The target is a bacterial acyl carrier protein.

Target sequence: MSSKETIRSFFGPELENNRVENGDSLLMAGIIDSLKMMDLITFLEKEFDVSIGDDELMPENFDSIEAIDAFILEKKAA

Starting nanobody, numbered sequentially along the chain: QVQLQESGGGLVQAGGSLRLSCAASGSILSNSLVGWYRQAPGKQREFVAISFGDLAGLAGSVKGRFTISRDNAKNTVYLQMNSLEPEDTAVYYCNVFRKRRNYWGQGTQVTVSA

Predicted starting complex, target first:
């Protein structure tokens, strides 16, 4: 699976049911909330073998599948 | 440690408006997800609204009626509730997610009468 496909799998069918594309805002679509954020961080760290710092928890890194993917790719390249 | 205190709840007629406030201790809102959840008797707590940086999300059932905002200088989050319906009756909880922890207020009761 591509990294974007893997990230989409965390959210499940809710993305397709709400017609959420990779560039769409997860917050505005009602897909992500504060409780889901904790689970998402844990999933990403385990799945991609990266460490996500508290100072990196910002909308630019997490508000779309594309943003999350780009953030993870940047973490892995370091 | 974060402490949150909600206020602004009460009894209101259907069609009316209320503004909820959530005061947070410390300077925590700049880099936090902040939001509102609600729980009616016998039901699961449900998402209402979230703010993250300059972005906001709303549950489908409240879109067009509720607005979330925050004043980082006052360390306060607001929920403006318009066109209230009896189905909006619940205890409303303020929530802050910061540094991998979720913090909750004690809740404020909102009751919407027909």

None of these binders has been made or tested, so all structures and binding effects are computed predictions.

Is a variant with tryptophan in place of Phe52 and phenylalanine in place of Asn102 worth synthesizing for tighter binding? The binder's Phe52, in CDR2, rests against target Leu27, Met37, Leu57, Met58 and Pro59. Its Asn102, in CDR3, only grazes target Ser34 and Leu35.

Result: Yes, likely worth it, as predicted binding improves. Trp52 keeps the old contacts and adds target Phe62, while Phe102 settles against target Ser34, Leu35 and Met38. Both plausibly bury more hydrophobic surface, though their contributions can't be separated. This variant becomes the parent sequence, the design on which new mutations are made.

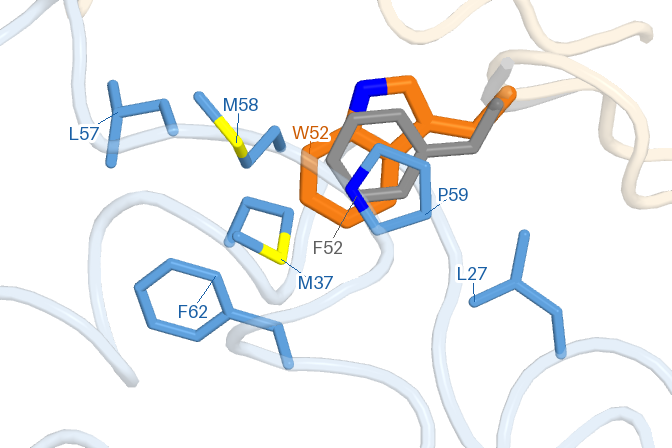
Tryptophan (orange) in place of Phe52 (gray), with target Leu27, Met37, Leu57, Met58, Pro59 and Phe62 in blue. Each close-up shows one of several predicted models, with close polar atoms joined by dashes; some don't hold up in repeat predictions, and the text doesn't count them.

Would alanine in place of Gly35 make the nanobody bind any differently from the parent sequence? This CDR1 glycine just brushes target Ser34.

Result: Yes, it is predicted to bind more strongly. Ala35 hardly touches Ser34 either, so contacts don't explain the gain. The methyl group may fill a small gap or steady the backbone. Ala35 joins the parent sequence.

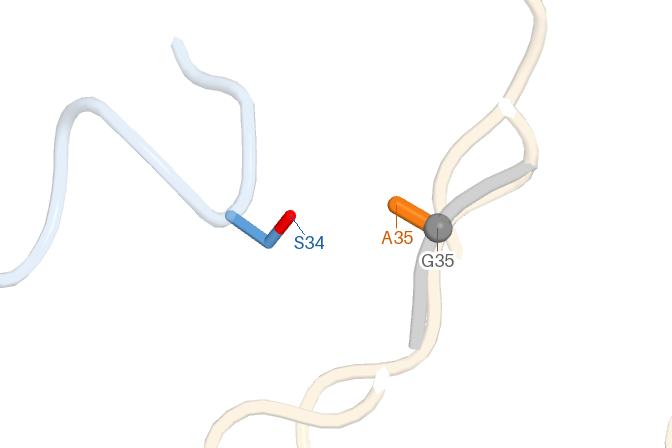
Alanine in place of Gly35, beside target Ser34.

Does glycine in place of Ala56 raise binding? The alanine, in CDR2, makes only glancing contact with target Leu27 and Met28.

Result: It doesn't; predicted binding is flat. Gly56 is similarly peripheral, suggesting that the methyl group contributes little here. The parent sequence keeps Ala56.

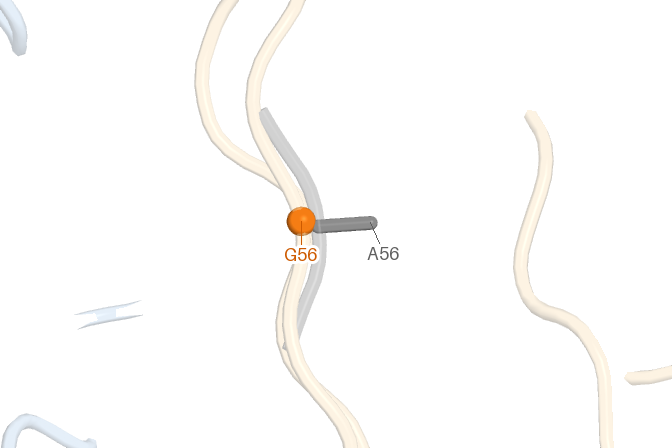
Glycine in place of Ala56, with no target residue close enough to draw.

Is binding diminished with arginine in place of Ile50, serine in place of Gly53 and glutamine in place of Arg100? In CDR2, Ile50 lies against target Leu27, Ile32 and Asp33, and Gly53 skims target Pro59. In CDR3, Arg100 touches target Met38, forms salt bridges with Glu45 and Asp54, and hydrogen-bonds to the target backbone at Ile52.

Result: Yes, predicted binding is greatly diminished. The nanobody can't be placed reliably on the target, so there are no new contacts to read. Burying a charge at position 50 or losing the salt bridges could each be responsible. All three mutations are dropped.

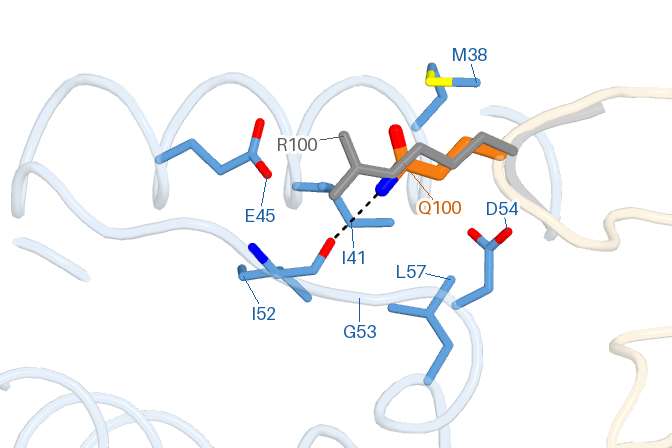
Glutamine in place of Arg100, near target Met38, Glu45, Ile52 and Asp54.

Is a variant with phenylalanine in place of Leu33 and aspartate in place of Gly53 worth making for a tighter grip? Leu33, in CDR1, contacts target Ser34 and Met37, while Gly53 scarcely reaches target Pro59.

Result: No, it is expected to bind worse. Asp53 now leans on Pro59, but Phe33 loses Ser34, and the binder's Trp52 loses Met37. The new ring may crowd the tryptophan, or the aspartate's charge may suit its nonpolar neighbor poorly. The parent sequence stands.

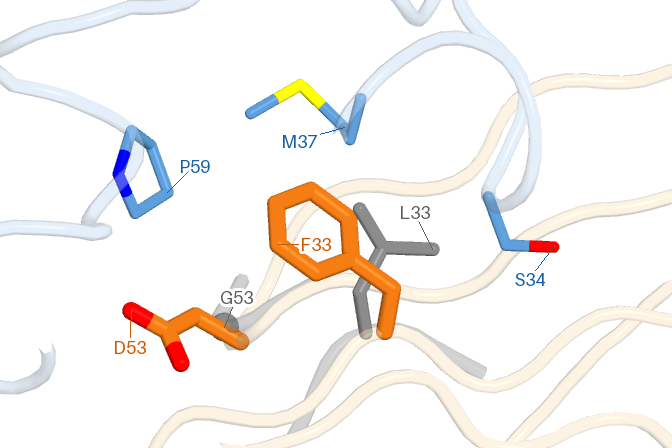
Phenylalanine in place of Leu33 and aspartate in place of Gly53, with target Ser34, Met37 and Pro59.

Would glutamine in place of Gly57 change how the nanobody binds? This CDR2 glycine lightly touches target Leu27 and Met28.

Result: Yes, it is predicted to bind much more weakly. Gln57 presses on both residues and hydrogen-bonds to the Met28 backbone. However, the binder's framework Tyr37 loses its packing against target Asp33 and its hydrogen bond to the backbone of target Leu35. A side chain here may wedge the partners out of alignment, so Gly57 stays.

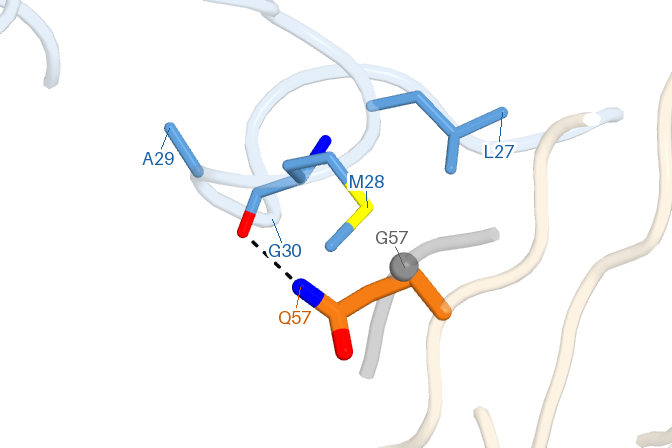
Glutamine in place of Gly57, with target Leu27, Met28, Ala29 and Gly30.

Does binding rise with tyrosine in place of both Ile50 and Ala56, plus valine in place of Arg100? Ile50 meets target Leu27, Ile32 and Asp33, and Ala56 grazes target Leu27 and Met28. Arg100 engages target Met38, Glu45, Ile52 and Asp54.

Result: It doesn't; predicted binding falls sharply, and no trustworthy bound arrangement emerges. Valine can't reproduce arginine's salt bridges, and the tyrosines may be too bulky, but the blame can't be divided. None of the mutations is kept.

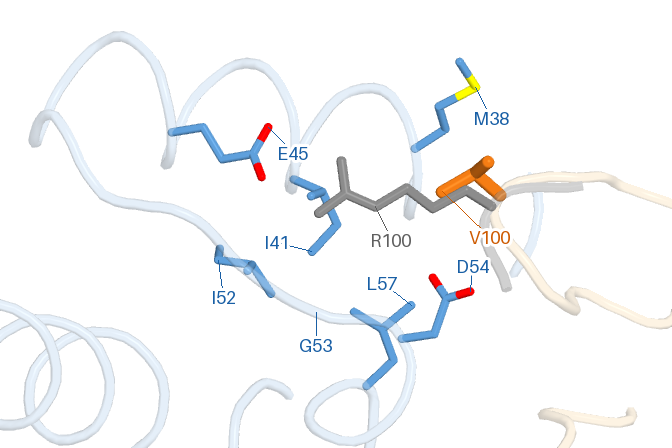
Valine in place of Arg100, near target Met38, Glu45, Ile52 and Asp54.

Is binding diminished with lysine in place of Arg100 and leucine in place of Phe102? The arginine pairs with target Glu45 and Asp54 and also reaches Met38 and Ile52. The phenylalanine covers target Ser34, Leu35 and Met38.

Result: Yes, computed binding is diminished. Of arginine's partners, Lys100 retains only Glu45. Leu102 touches the same residues as the ring did, though the binder's Trp104 loses target Leu35. Positive charge alone may not replace arginine's broad hydrogen-bonding group, but the smaller leucine could also contribute. The parent sequence is unchanged.

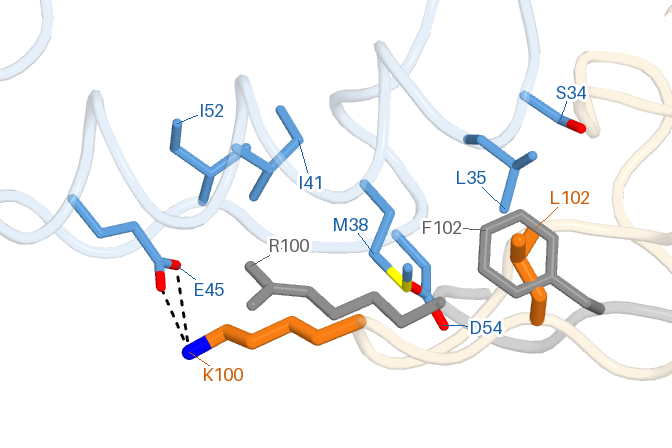
Lysine in place of Arg100 and leucine in place of Phe102, near target Ser34, Leu35, Met38, Glu45, Ile52 and Asp54.

Is proline in place of Ala56 worth synthesizing for tighter binding? The alanine sits at the fringe of target Leu27 and Met28.

Result: Probably not; modelled binding looks unchanged. Pro56 stays on that fringe, and the loop apparently accepts a rigid residue as readily as a flexible one. The mutation isn't carried forward.

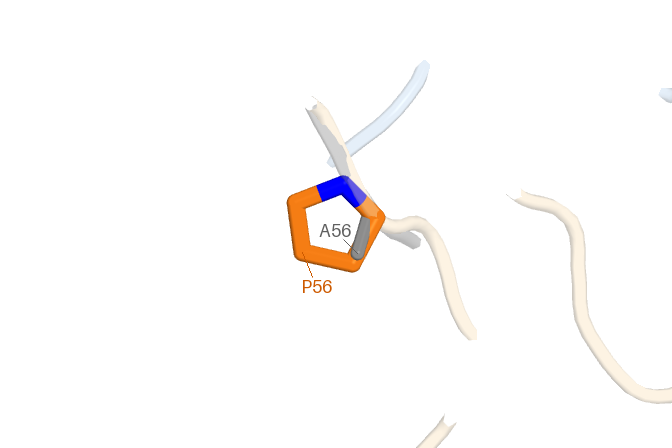
Proline in place of Ala56, with no target residue near enough to show.

Would proline in place of Phe97 leave the nanobody binding any differently? This CDR3 ring lies across Met37, Met38 and Ile41 on a target helix.

Result: Yes, far more weakly, according to the prediction. Pro97 touches target Ser34 and Met38 but gives up Met37 and Ile41. The binder's Arg100 also loses Met38, and new hydrogen bonds from its Trp52 and Lys99 don't compensate. Proline probably leaves the hydrophobic patch underfilled and may distort CDR3. Phe97 stays.

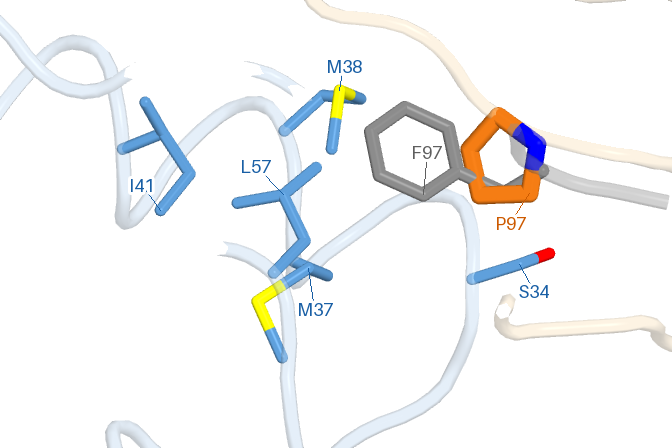
Proline in place of Phe97, with target Ser34, Met37, Met38, Ile41 and Leu57.

Does glycine in place of Leu33, together with leucine in place of Arg100, raise binding? Leu33 rests on target Ser34 and Met37, while Arg100 holds target Met38, Glu45, Ile52 and Asp54.

Result: It doesn't; it lowers predicted binding severely and leaves the nanobody's position uncertain. Removing a packing side chain and a charged anchor together is a plausible cause, though neither loss is isolated. The variant is discarded.

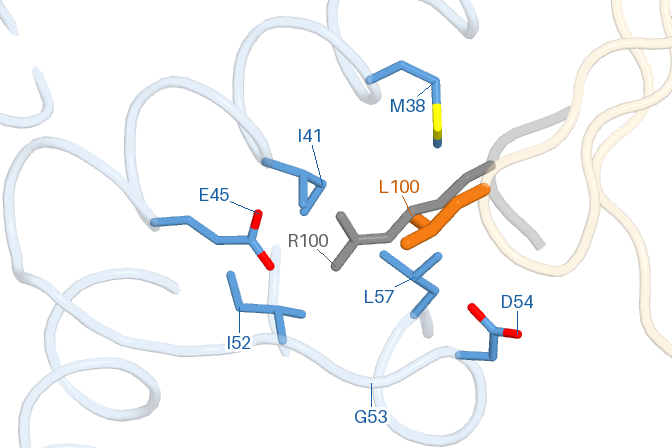
Leucine in place of Arg100, near target Met38, Glu45, Ile52 and Asp54.

Is binding diminished with histidine in place of Ala35, glutamate in place of Phe97 and tyrosine in place of Phe102? Ala35 brushes target Ser34, Phe97 covers target Met37, Met38 and Ile41, and Phe102 meets target Ser34, Leu35 and Met38.

Result: Yes, expected binding drops steeply, and the complex is too uncertain to interpret. Glutamate would bring a charge to a greasy patch, and histidine may not fit where alanine does, but any of the three could contribute. The parent sequence stands.

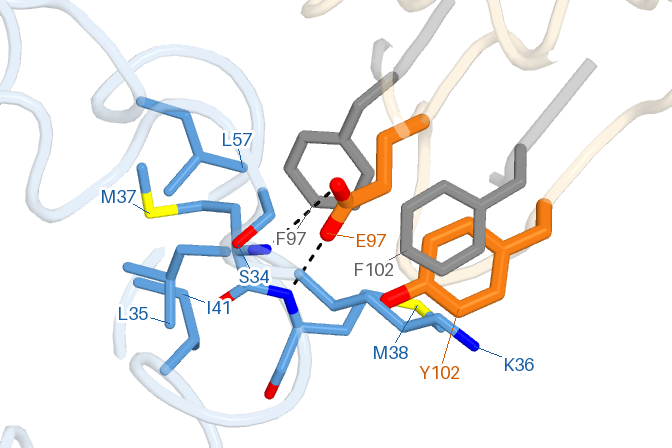
Tyrosine in place of Phe102 and glutamate in place of Phe97, near target Ser34, Leu35, Met37, Met38 and Ile41.

Is phenylalanine in place of Leu33 worth synthesizing on its own? The leucine sits against target Ser34 and Met37.

Result: No, it is predicted to bind worse. Phe33 keeps both contacts this time, yet the binder's Trp52 again loses Met37. The ring is therefore costly even without Asp53, perhaps because it competes with the tryptophan for room. Leu33 is retained.

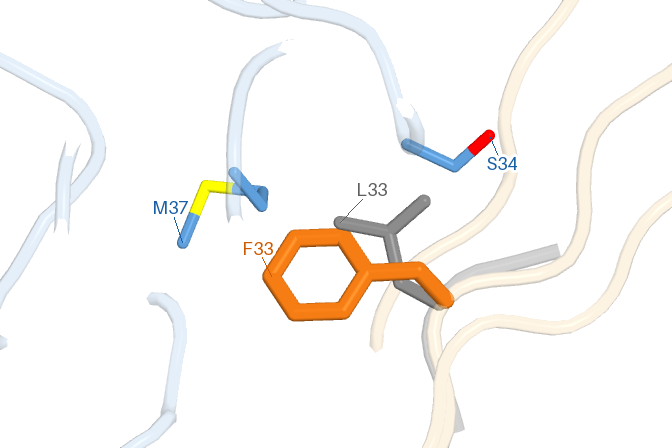
Phenylalanine in place of Leu33, with target Ser34 and Met37.

Would arginine in place of Lys99 make the nanobody bind any differently? This CDR3 lysine lies against target Asp54.

Result: No, predicted binding is essentially the same. Arg99 keeps the contact and adds a salt bridge to Asp54. The cost of pulling both charges away from water may cancel the benefit. The parent sequence keeps Lys99.

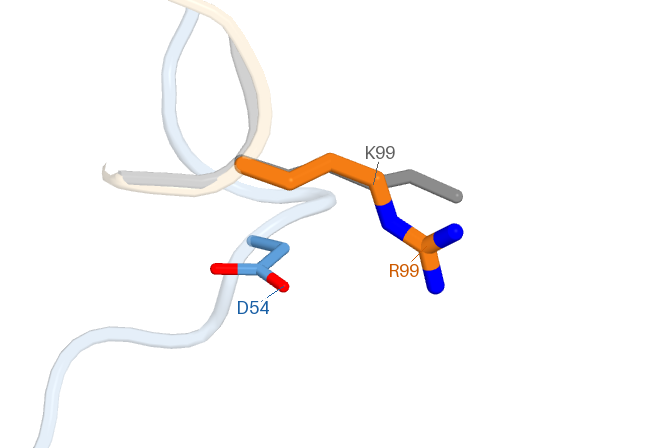
Arginine in place of Lys99, beside target Asp54.

Does binding rise with valine in place of both Ile50 and Ala56, plus phenylalanine in place of Gly57? Ile50 contacts target Leu27, Ile32 and Asp33, while the other two only skim target Leu27 and Met28.

Result: It doesn't; computed binding is much lower. Val50 keeps only Leu27, Val56 remains marginal, and Phe57 spreads over target Leu27 through Gly30. The binder's Tyr37 loses its packing on target Asp33 and its hydrogen bonds to the target backbone at Ser34 and Leu35. The resemblance to Gln57 suggests trouble from bulk at position 57, though the valines may share the blame. Nothing is carried forward.

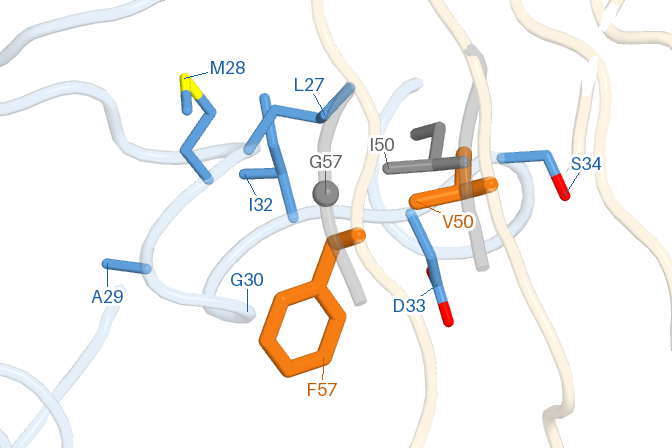
Valine in place of Ile50 and phenylalanine in place of Gly57, with target Leu27 through Gly30 and Ile32 through Ser34.

Is binding diminished with valine in place of Leu33, glycine in place of Ala56 and leucine in place of Phe97? Leu33 touches target Ser34 and Met37, Ala56 grazes target Leu27 and Met28, and Phe97 lies on target Met37, Met38 and Ile41.

Result: No; predicted binding is enhanced. Val33 touches only Ser34, Leu97 contacts Ser34, Met37 and Met38, and Gly56 forms a backbone-to-backbone hydrogen bond with Met28. Some contacts disappear elsewhere, including that of the binder's Trp52 with target Leu27. Gly56 alone makes no such bond, so the smaller side chains may together let the nanobody seat differently. No single mutation can take the credit, and all three enter the parent sequence.

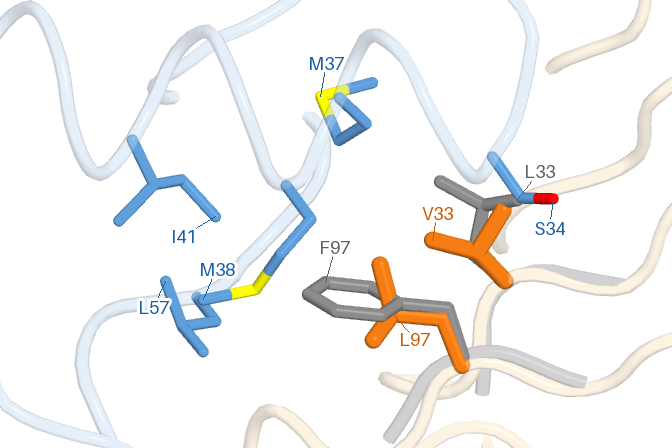
Leucine in place of Phe97 and valine in place of Leu33, with target Ser34, Met37, Met38, Ile41 and Leu57.

Is alanine in place of Ser32 worth making for tighter binding? This CDR1 serine has no consistent contact with the target.

Result: Probably not; predicted binding looks unchanged. Ala32 finds no steady partner either, which likely explains the indifference. Ser32 stays.

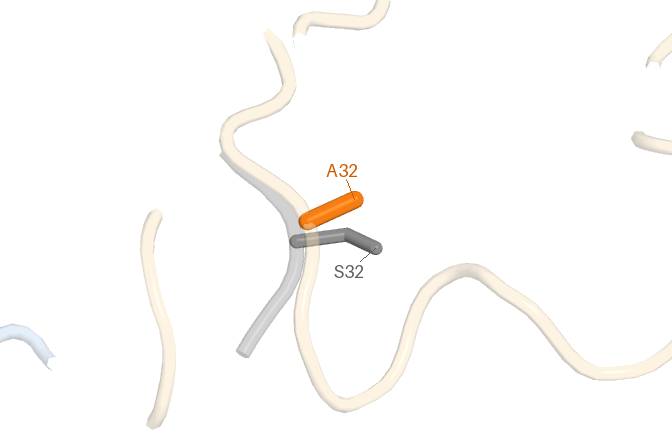
Alanine in place of Ser32, with no target residue within drawing range.

The best design overall carries Val33, Ala35, Trp52, Gly56, Leu97 and Phe102, and is predicted with a confidently modelled interface to bind far better than the starting nanobody.

Final sequence: QVQLQESGGGLVQAGGSLRLSCAASGSILSNSVVAWYRQAPGKQREFVAISWGDLGGLAGSVKGRFTISRDNAKNTVYLQMNSLEPEDTAVYYCNVLRKRRFYWGQGTQVTVSA

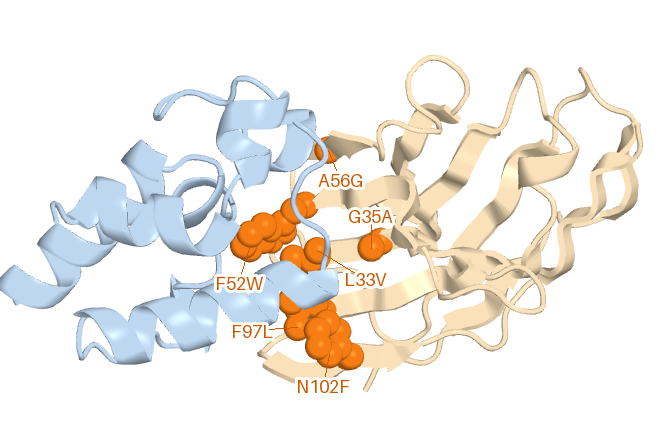
The whole final complex, with the target in pale blue, the binder in pale orange and side chains that differ from the start as orange spheres.

For this target, the predictions favor hydrophobic coverage held in place by polar anchors. A large aromatic at binder position 52 spans target Met37, Leu57, Met58, Pro59 and Phe62. The binder's nonpolar Leu97 and Phe102 cover the target helix around Leu35, Met37 and Met38, while its Ile50 meets target Leu27 and Asp33. The anchors are the binder's Tyr37 and Asn95, which hydrogen-bond around target Asp33 and Ser34, and its Arg100, which reaches target Glu45 and the Ile52 backbone. Every variant lacking that arginine fares worse in the predictions, although each carries other mutations too.

Elsewhere on the binder, the predictions favor modest size: an aliphatic residue at 33, alanine at 35 and glycine at 57. Position 56 tolerates alanine, proline or glycine, the last appearing in the best combination. They disfavor phenylalanine at 33, proline at 97 and bulk at 57. Less certainly, they also argue against arginine or tyrosine at 50 and a negative charge at 97.